# A minibinder on the helical face of an HPt domain

The surface covered by this binder was a largely hydrophobic patch spanning several helices, with aromatic side chains near its middle and charged ones around its rim. It belonged to an HPt domain-containing protein from a Crocinitomicaceae bacterium.

Target sequence: MSGNDQEFINEFLQLFIKNNREYLKEMNQAFELKNWAQVKFCAHKIKPSIMVIHAEALNQPILDLNEFAGKQENLEKIPSLMGLLNTKLPVIFNALKDEIK

The binder was a four-helix miniprotein of 91 residues.

Starting design: MSEVELLIMALKYIVETAEHDPEEAARFLDRLIESEPDPELRRELYEVARELRKAIAEASDDDDDDGATARLLTAFKRRINEVIEELSSEQ

In silico complex, binder last:
Amino acid sequence: MSGNDQEFINEFLQLFIKNNREYLKEMNQAFELKNWAQVKFCAHKIKPSIMVIHAEALNQPILDLNEFAGKQENLEKIPSLMGLLNTKLPVIFNALKDEIK
Amino acid sequence: MSEVELLIMALKYIVETAEHDPEEAARFLDRLIESEPDPELRRELYEVARELRKAIAEASDDDDDDGATARLLTAFKRRINEVIEELSSEQ
Repeated sequence: MSGNDQEFINEFLQLFIKNNREYLKEMNQAFELKNWAQVKFCAHKIKPSIMVIHAEALNQPILDLNEFAGKQENLEKIPSLMGLLNTKLPVIFNALKDEIK
Repeated sequence: MSEVELLIMALKYIVETAEHDPEEAARFLDRLIESEPDPELRRELYEVARELRKAIAEASDDDDDDGATARLLTAFKRRINEVIEELSSEQ
């Protein structure tokens, strides 16, 4: 790996951050409306991002959130899962934004 | 994060994305190929993109053989993971 990949990295990071911020916002809105199908959809769209960032504390929470909303089971656990995502994801997105040059 | 670490993250994201949106994964991969100055890596990524497009073509076939699509996606994942491993070993 040599040469200048920075242009691609910038474009990737911009899109990655934008899309995940949008899905997190949509997921919070869906949660407030108890639209569990939409919560499941948003969690599914965020999952690839969680898996590739070094946020091990979020791996199981995103899987649980997708499963619980999808099956409409353990719904009482969803507020704490949402809280964890809302606390940690913005910090990670801001750190990634600093990598854009 | 180093430039190599960010590239590895992007490749892993392409792998994960391909499971539910292989056309989007292909678009990201094409963008990477266009910007990659190393001709050997560019050739490897082109072959990865070719494998992904075989899977896309099979998935859009009206013939309901999801087994073939799954095998093609597995080949794509194996090839791109080899690229990721090579990049990781350079650290």

All structures and binding outcomes here were computed, and none was measured in an experiment. Each step made one mutation in the current lead, the best design up to that point, and was compared with it.

## Around the target's N-terminus

Step 1 was E3R, near the beginning of binder helix 1, where the glutamate hydrogen-bonded to the backbone of target D5 and lay against I9. Predicted affinity fell. The arginine formed a salt bridge with D5, but the backbone bond and the I9 contact were gone. An exposed ion pair, competing with water, was probably too little compensation.

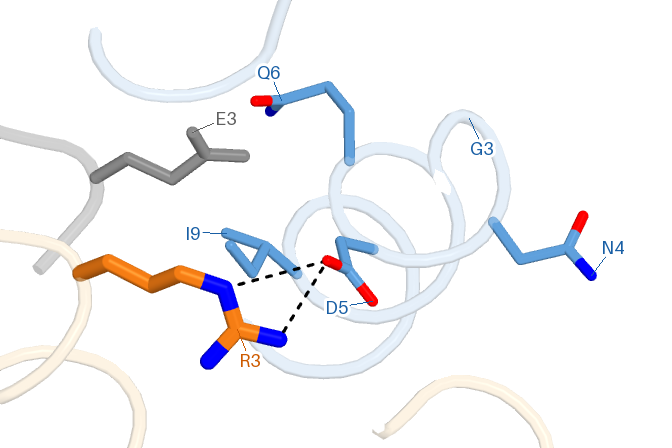
E3R near target D5 and I9, with the old side chain in gray, the new one in orange and target residues in blue. Only one of the repeated predictions is pictured each time, with dashes for its possible hydrogen bonds; a bond that most other predictions lack is treated as absent in the text.

Step 2 replaced the same glutamate, with its links to target D5 and I9, by an aromatic residue: E3Y. The result was a predicted loss. Tyrosine touched both target residues but lacked the backbone hydrogen bond, suggesting that packing alone could not stand in for it.

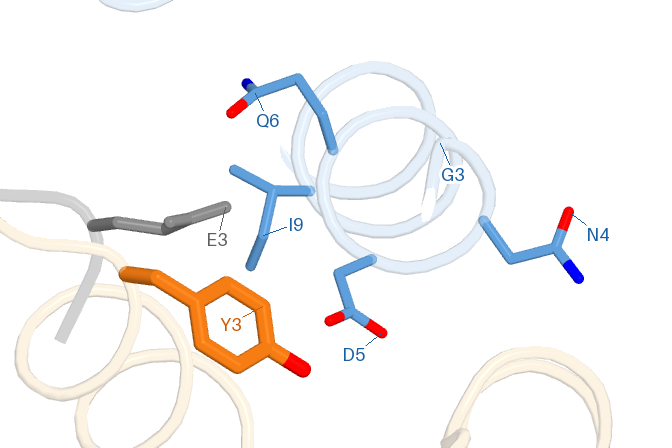
E3Y beside target D5, Q6 and I9.

In step 3, L41I altered a helix 3 leucine that rested on target M1. The variant was a poorer predicted binder. Isoleucine kept no stable contact with the target; branching closer to the backbone, it may have lacked the shape to reach M1.

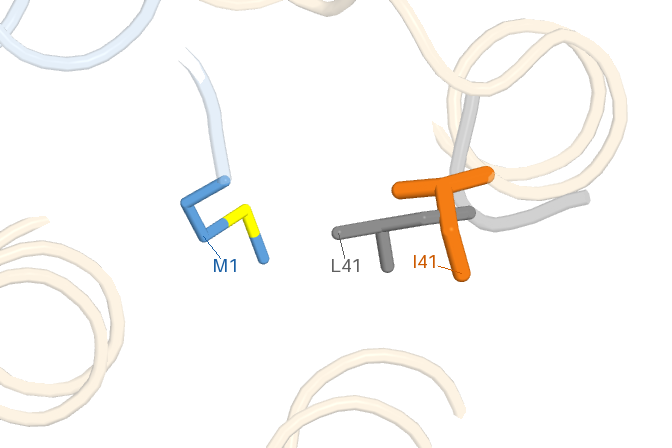
L41I with target M1.

Step 4, L87Q, changed another leucine touching target M1, this time from helix 4. Predicted affinity dropped, and the complex could not be modelled with confidence. A polar amide may have disrupted hydrophobic packing with the target or within the binder. The starting design remained the current lead.

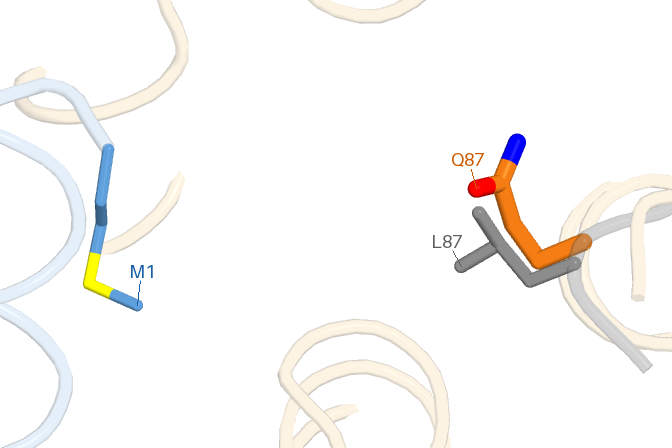
L87Q with target M1.

## The central patch and its borders

Step 5 introduced E16G further along helix 1, where the glutamate lay against target P48. This gave a predicted loss. Glycine only grazed P48, and since it also tends to destabilize helices, both lost packing and added flexibility could have contributed.

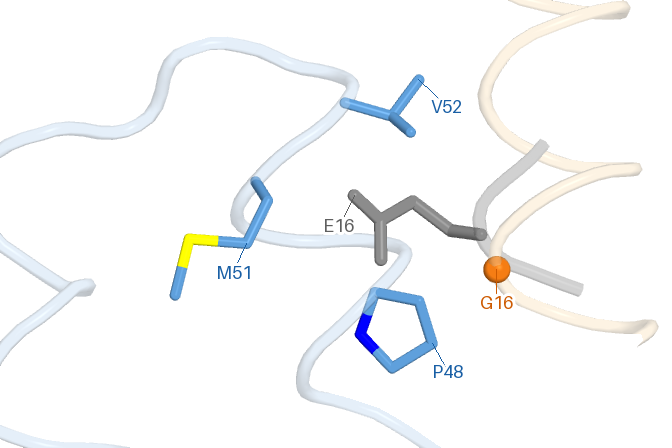
E16G near target P48, M51 and V52.

Step 6 was M9F, at a helix 1 methionine nestled among target F12, V52 and L96. Predicted affinity fell. The ring kept F12 and V52 and added L13, F16 and I53, but lost L96, while binder F28 lost target L15. The wider set of contacts brought no benefit, perhaps because a rigid ring adapted less readily than methionine.

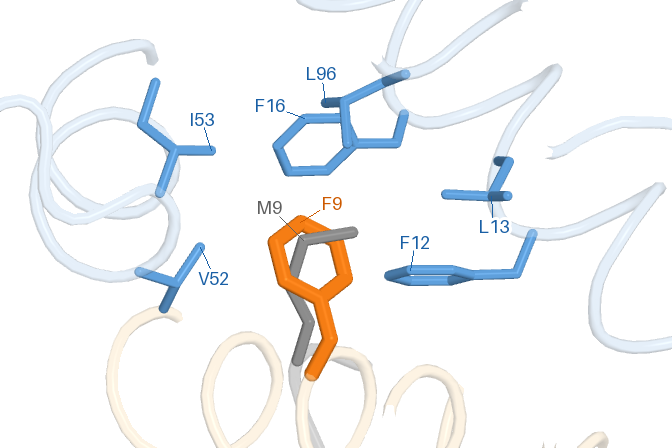
M9F among target F12, L13, F16, V52, I53 and L96.

In step 7, R31W replaced a helix 2 arginine that lay along target F8 and formed a salt bridge with E11. The predicted loss was large, and no reliable binding arrangement emerged. Tryptophan could in principle pack against F8, but it had no charge to offer E11, a plausible cause of the loss.

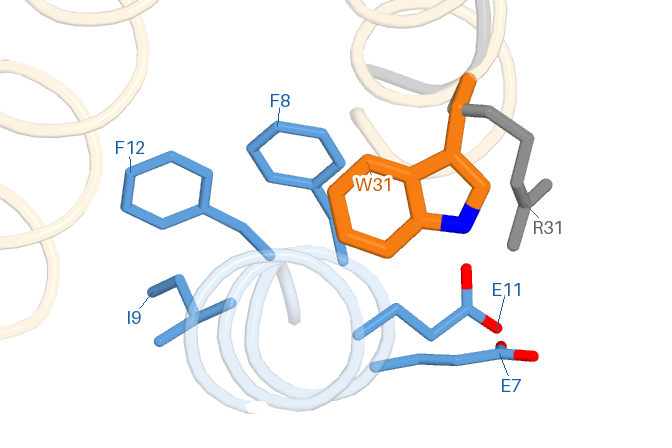
R31W, superimposed on the earlier design's pose, near target F8, E11 and F12.

Step 8, L6E, put an acid in place of a helix 1 leucine that touched target I9, L13 and E99. It made a poorer predicted binder. The glutamate kept I9, lost L13 and sat close to the like charge of E99. Repulsion and reduced hydrophobic cover probably both counted against it.

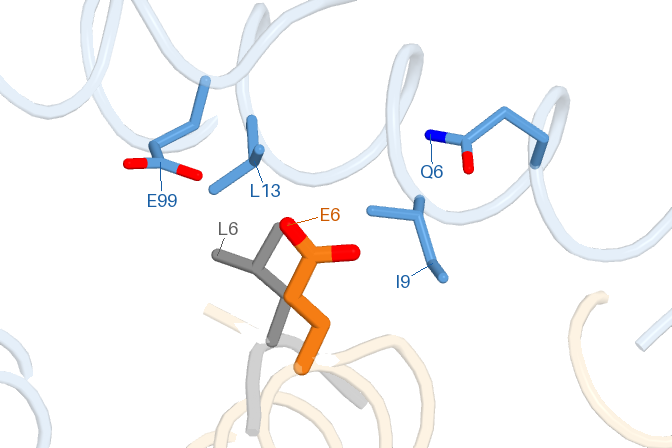
L6E near target I9, L13 and E99.

Step 9 returned to the arginine that spanned target F8 and E11, with R31F. Predicted affinity fell sharply, again without a dependable model of the complex. That aromatics of different sizes fared alike suggested a need for arginine's combination of a long aliphatic stem and a positive tip.

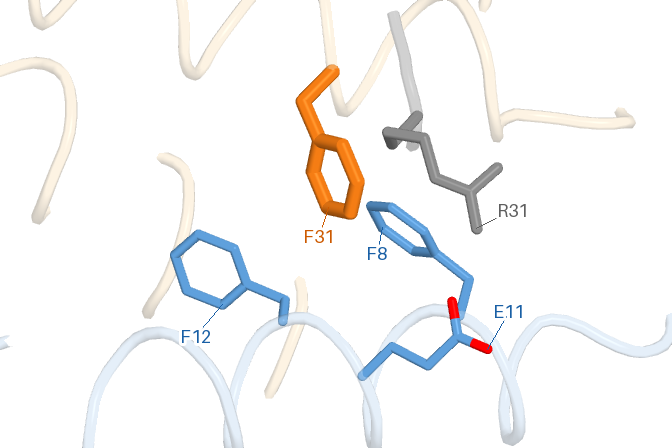
R31F beside target F8, E11 and F12.

Step 10 was A10P, at a helix 1 alanine tucked against target F8 and F12. The outcome was a predicted loss. Proline touched both rings, and binder M9 even gained target L13 and F16, so the contacts did not explain the result. Proline lacks a backbone amide hydrogen and may have strained the helix.

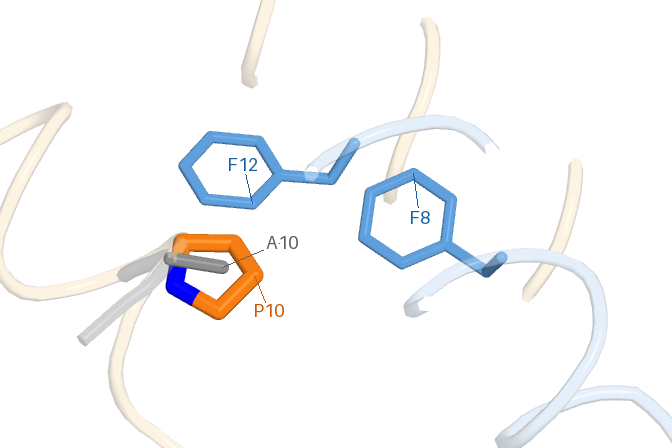
A10P against target F8 and F12.

Step 11 tried A10V in that same spot against target F8 and F12. Predicted affinity declined. Valine kept both contacts, but binder L6 lost target E99 and binder M9 lost L96. Together with the proline result, this suggested that the site suited a small residue that favors a helix.

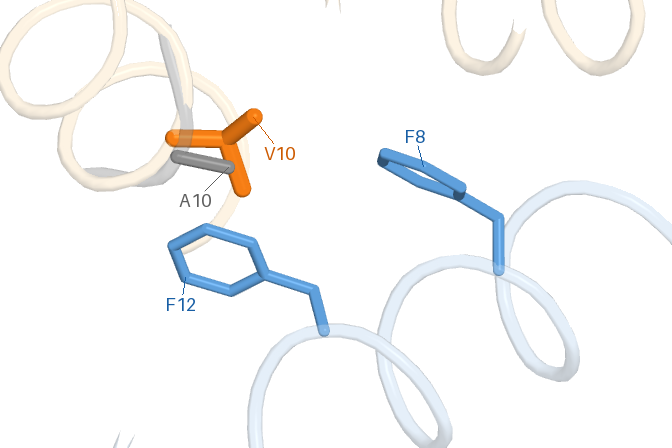
A10V against target F8 and F12.

## The flanks of the patch

Step 12, E3A, trimmed back the glutamate that bonded to the backbone of target D5 and touched I9. The variant was a poorer predicted binder. Alanine made no lasting target contact. Arginine, tyrosine and alanine had all given up the backbone bond, making it the simplest shared explanation, and the starting design was still the current lead.

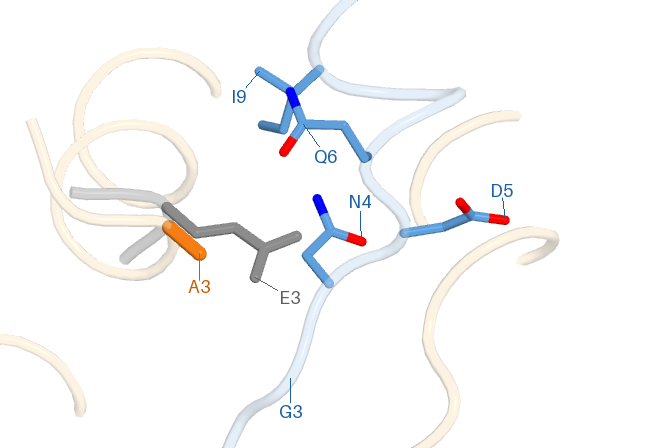
E3A near target D5, Q6 and I9.

Step 13 added a hydroxyl group with F28Y, on a helix 2 ring that touched target F12 and L15. Predicted affinity rose, and this variant became the current lead. Tyrosine kept F12 but not L15, while binder E16 gained target M51 and binder E90 packed against target M1. The hydroxyl made no evident hydrogen bond to the target, so the gain may have come from a small shift in how the binder sat.

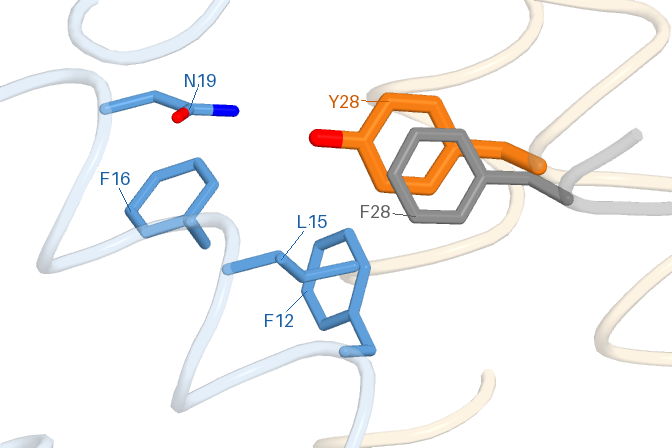
F28Y near target F12, L15, F16 and N19.

Step 14, E36R, reversed the charge of a binder loop residue that sat close to the likewise negative target D5. It produced a predicted loss. The arginine did form a salt bridge with D5, but binder E3 lost its hydrogen bonds to the backbone of target D5 and Q6, and binder L7 lost target F8. Relieving one repulsion apparently disturbed more useful interactions nearby.

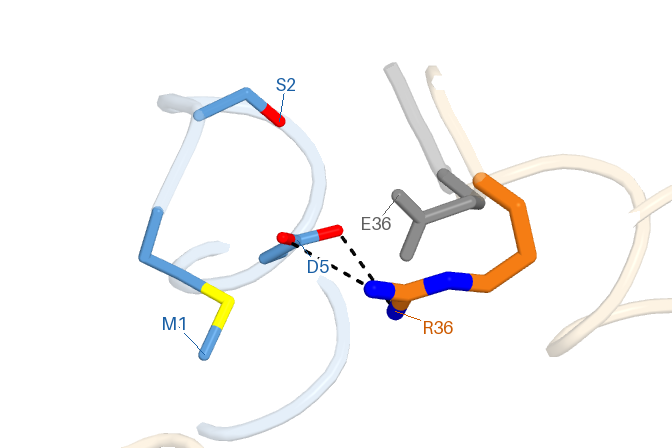
E36R near target M1, S2 and D5.

In step 15, L6Y enlarged the leucine that touched target I9, L13 and E99. This was a much poorer predicted binder, and its placement on the target was uncertain. The ring may have been too bulky. With glutamate also disfavored, the position seemed to suit a nonpolar side chain of moderate size.

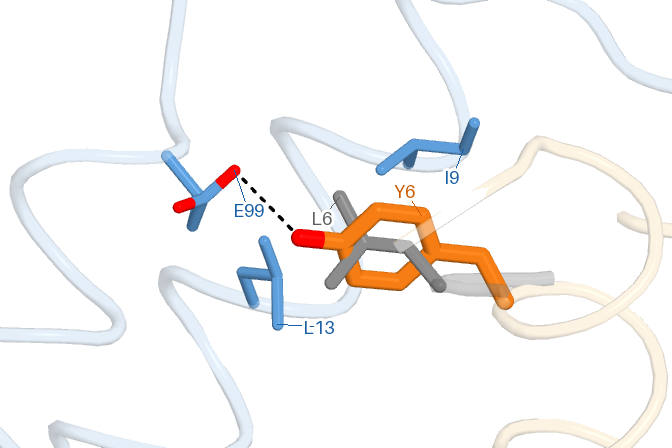
L6Y near target I9, L13 and E99.

Step 16 repeated M9F, now alongside Y28, at the methionine touching target F12, V52 and L96. Predicted affinity was essentially unchanged, and the current lead kept M9. This time the ring retained L96 while adding L13, F16 and I53, which may explain why it was tolerated. The same mutation could thus fare differently on another background.

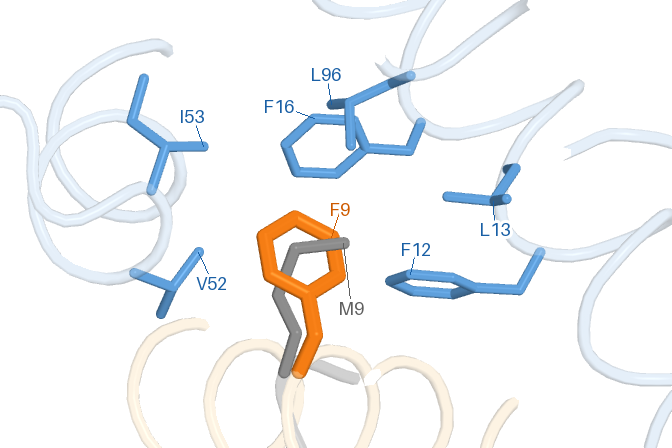
M9F in the Y28 design, among target F12, F16, V52 and L96.

## The rim around target H44 and P48

Step 17 was H20V, at the far end of helix 1, where histidine touched target H44 and hydrogen-bonded to K47. It brought a predicted gain and was carried forward with F28Y. Valine gave up the hydrogen bond, kept H44 and added P48. Nonpolar packing against the proline ring was probably worth more than an exposed polar bond.

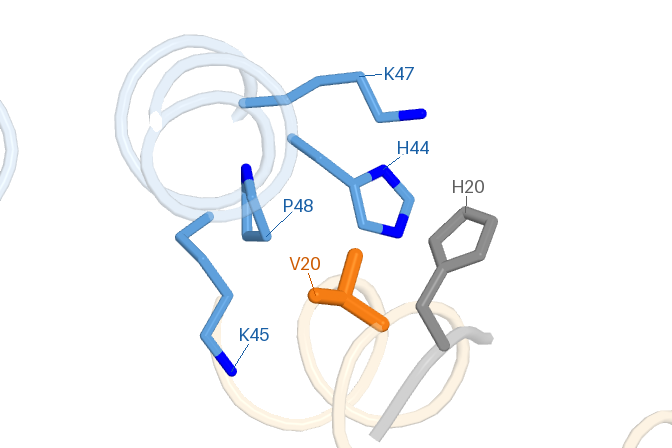
H20V near target H44, K45, K47 and P48.

Step 18, T17L, changed a helix 1 threonine that only brushed target P48. Predicted affinity rose, and the mutation was kept. Leucine's contact with P48 was just as marginal, so the interface offered no clear explanation. Its stronger preference for helices may have steadied this part of the binder.

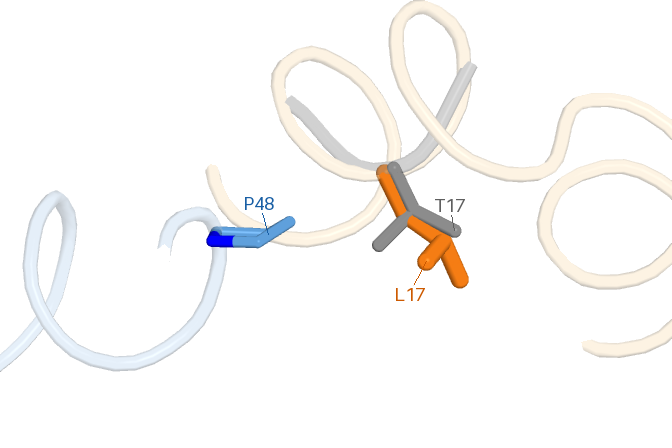
T17L beside target P48.

## What this surface asks of a binder

The best design combined T17L, H20V and F28Y. It was a far better predicted binder than the starting design, with a confidently modelled interface.

Final design: MSEVELLIMALKYIVELAEVDPEEAARYLDRLIESEPDPELRRELYEVARELRKAIAEASDDDDDDGATARLLTAFKRRINEVIEELSSEQ

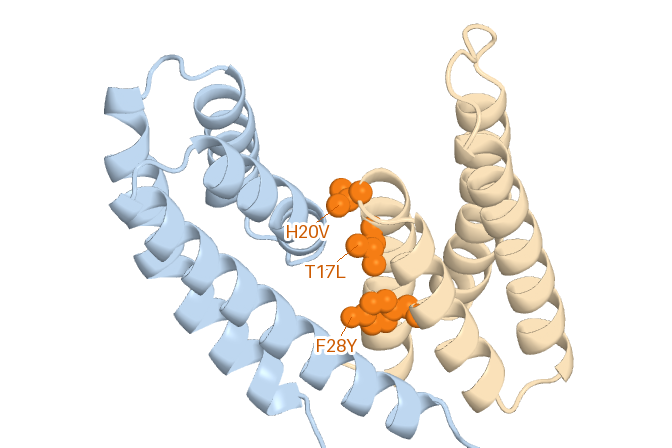
The whole final complex, with the target in pale blue, the binder in pale orange and side chains that differ from the start as orange spheres.

The predictions favored a hydrophobic center built on binder helix 1: a medium aliphatic residue at position 6 against target I9, a flexible methionine at 9 against F16, V52 and L96, and a small alanine at 10 against F8 and F12. Binder Y13, never varied, spanned target F12, F16, P48, S49 and V52. From helix 2, the favored tyrosine at 28 covered target F12 and, in the final model, L15, while arginine at 31 both lay along F8 and paired with E11.

At the rim, the predictions favored a side chain at binder position 16 that reached target P48, valine at 20 against H44, K45 and P48, and leucine at 17. Binder D21 also paired with target K45 in the final model. Glutamate was preferred at binder position 3 and leucine at 41 and 87, although the final model no longer showed the D5 backbone bond or the M1 contacts.

The changes to avoid, by these predictions, were aromatics at binder positions 6 and 31, an acid facing target E99, glycine or proline at the helix 1 sites tested, and extra bulk at position 10. Arginines that paired with target D5 were also disfavored: a new contact had to be weighed against whatever it displaced.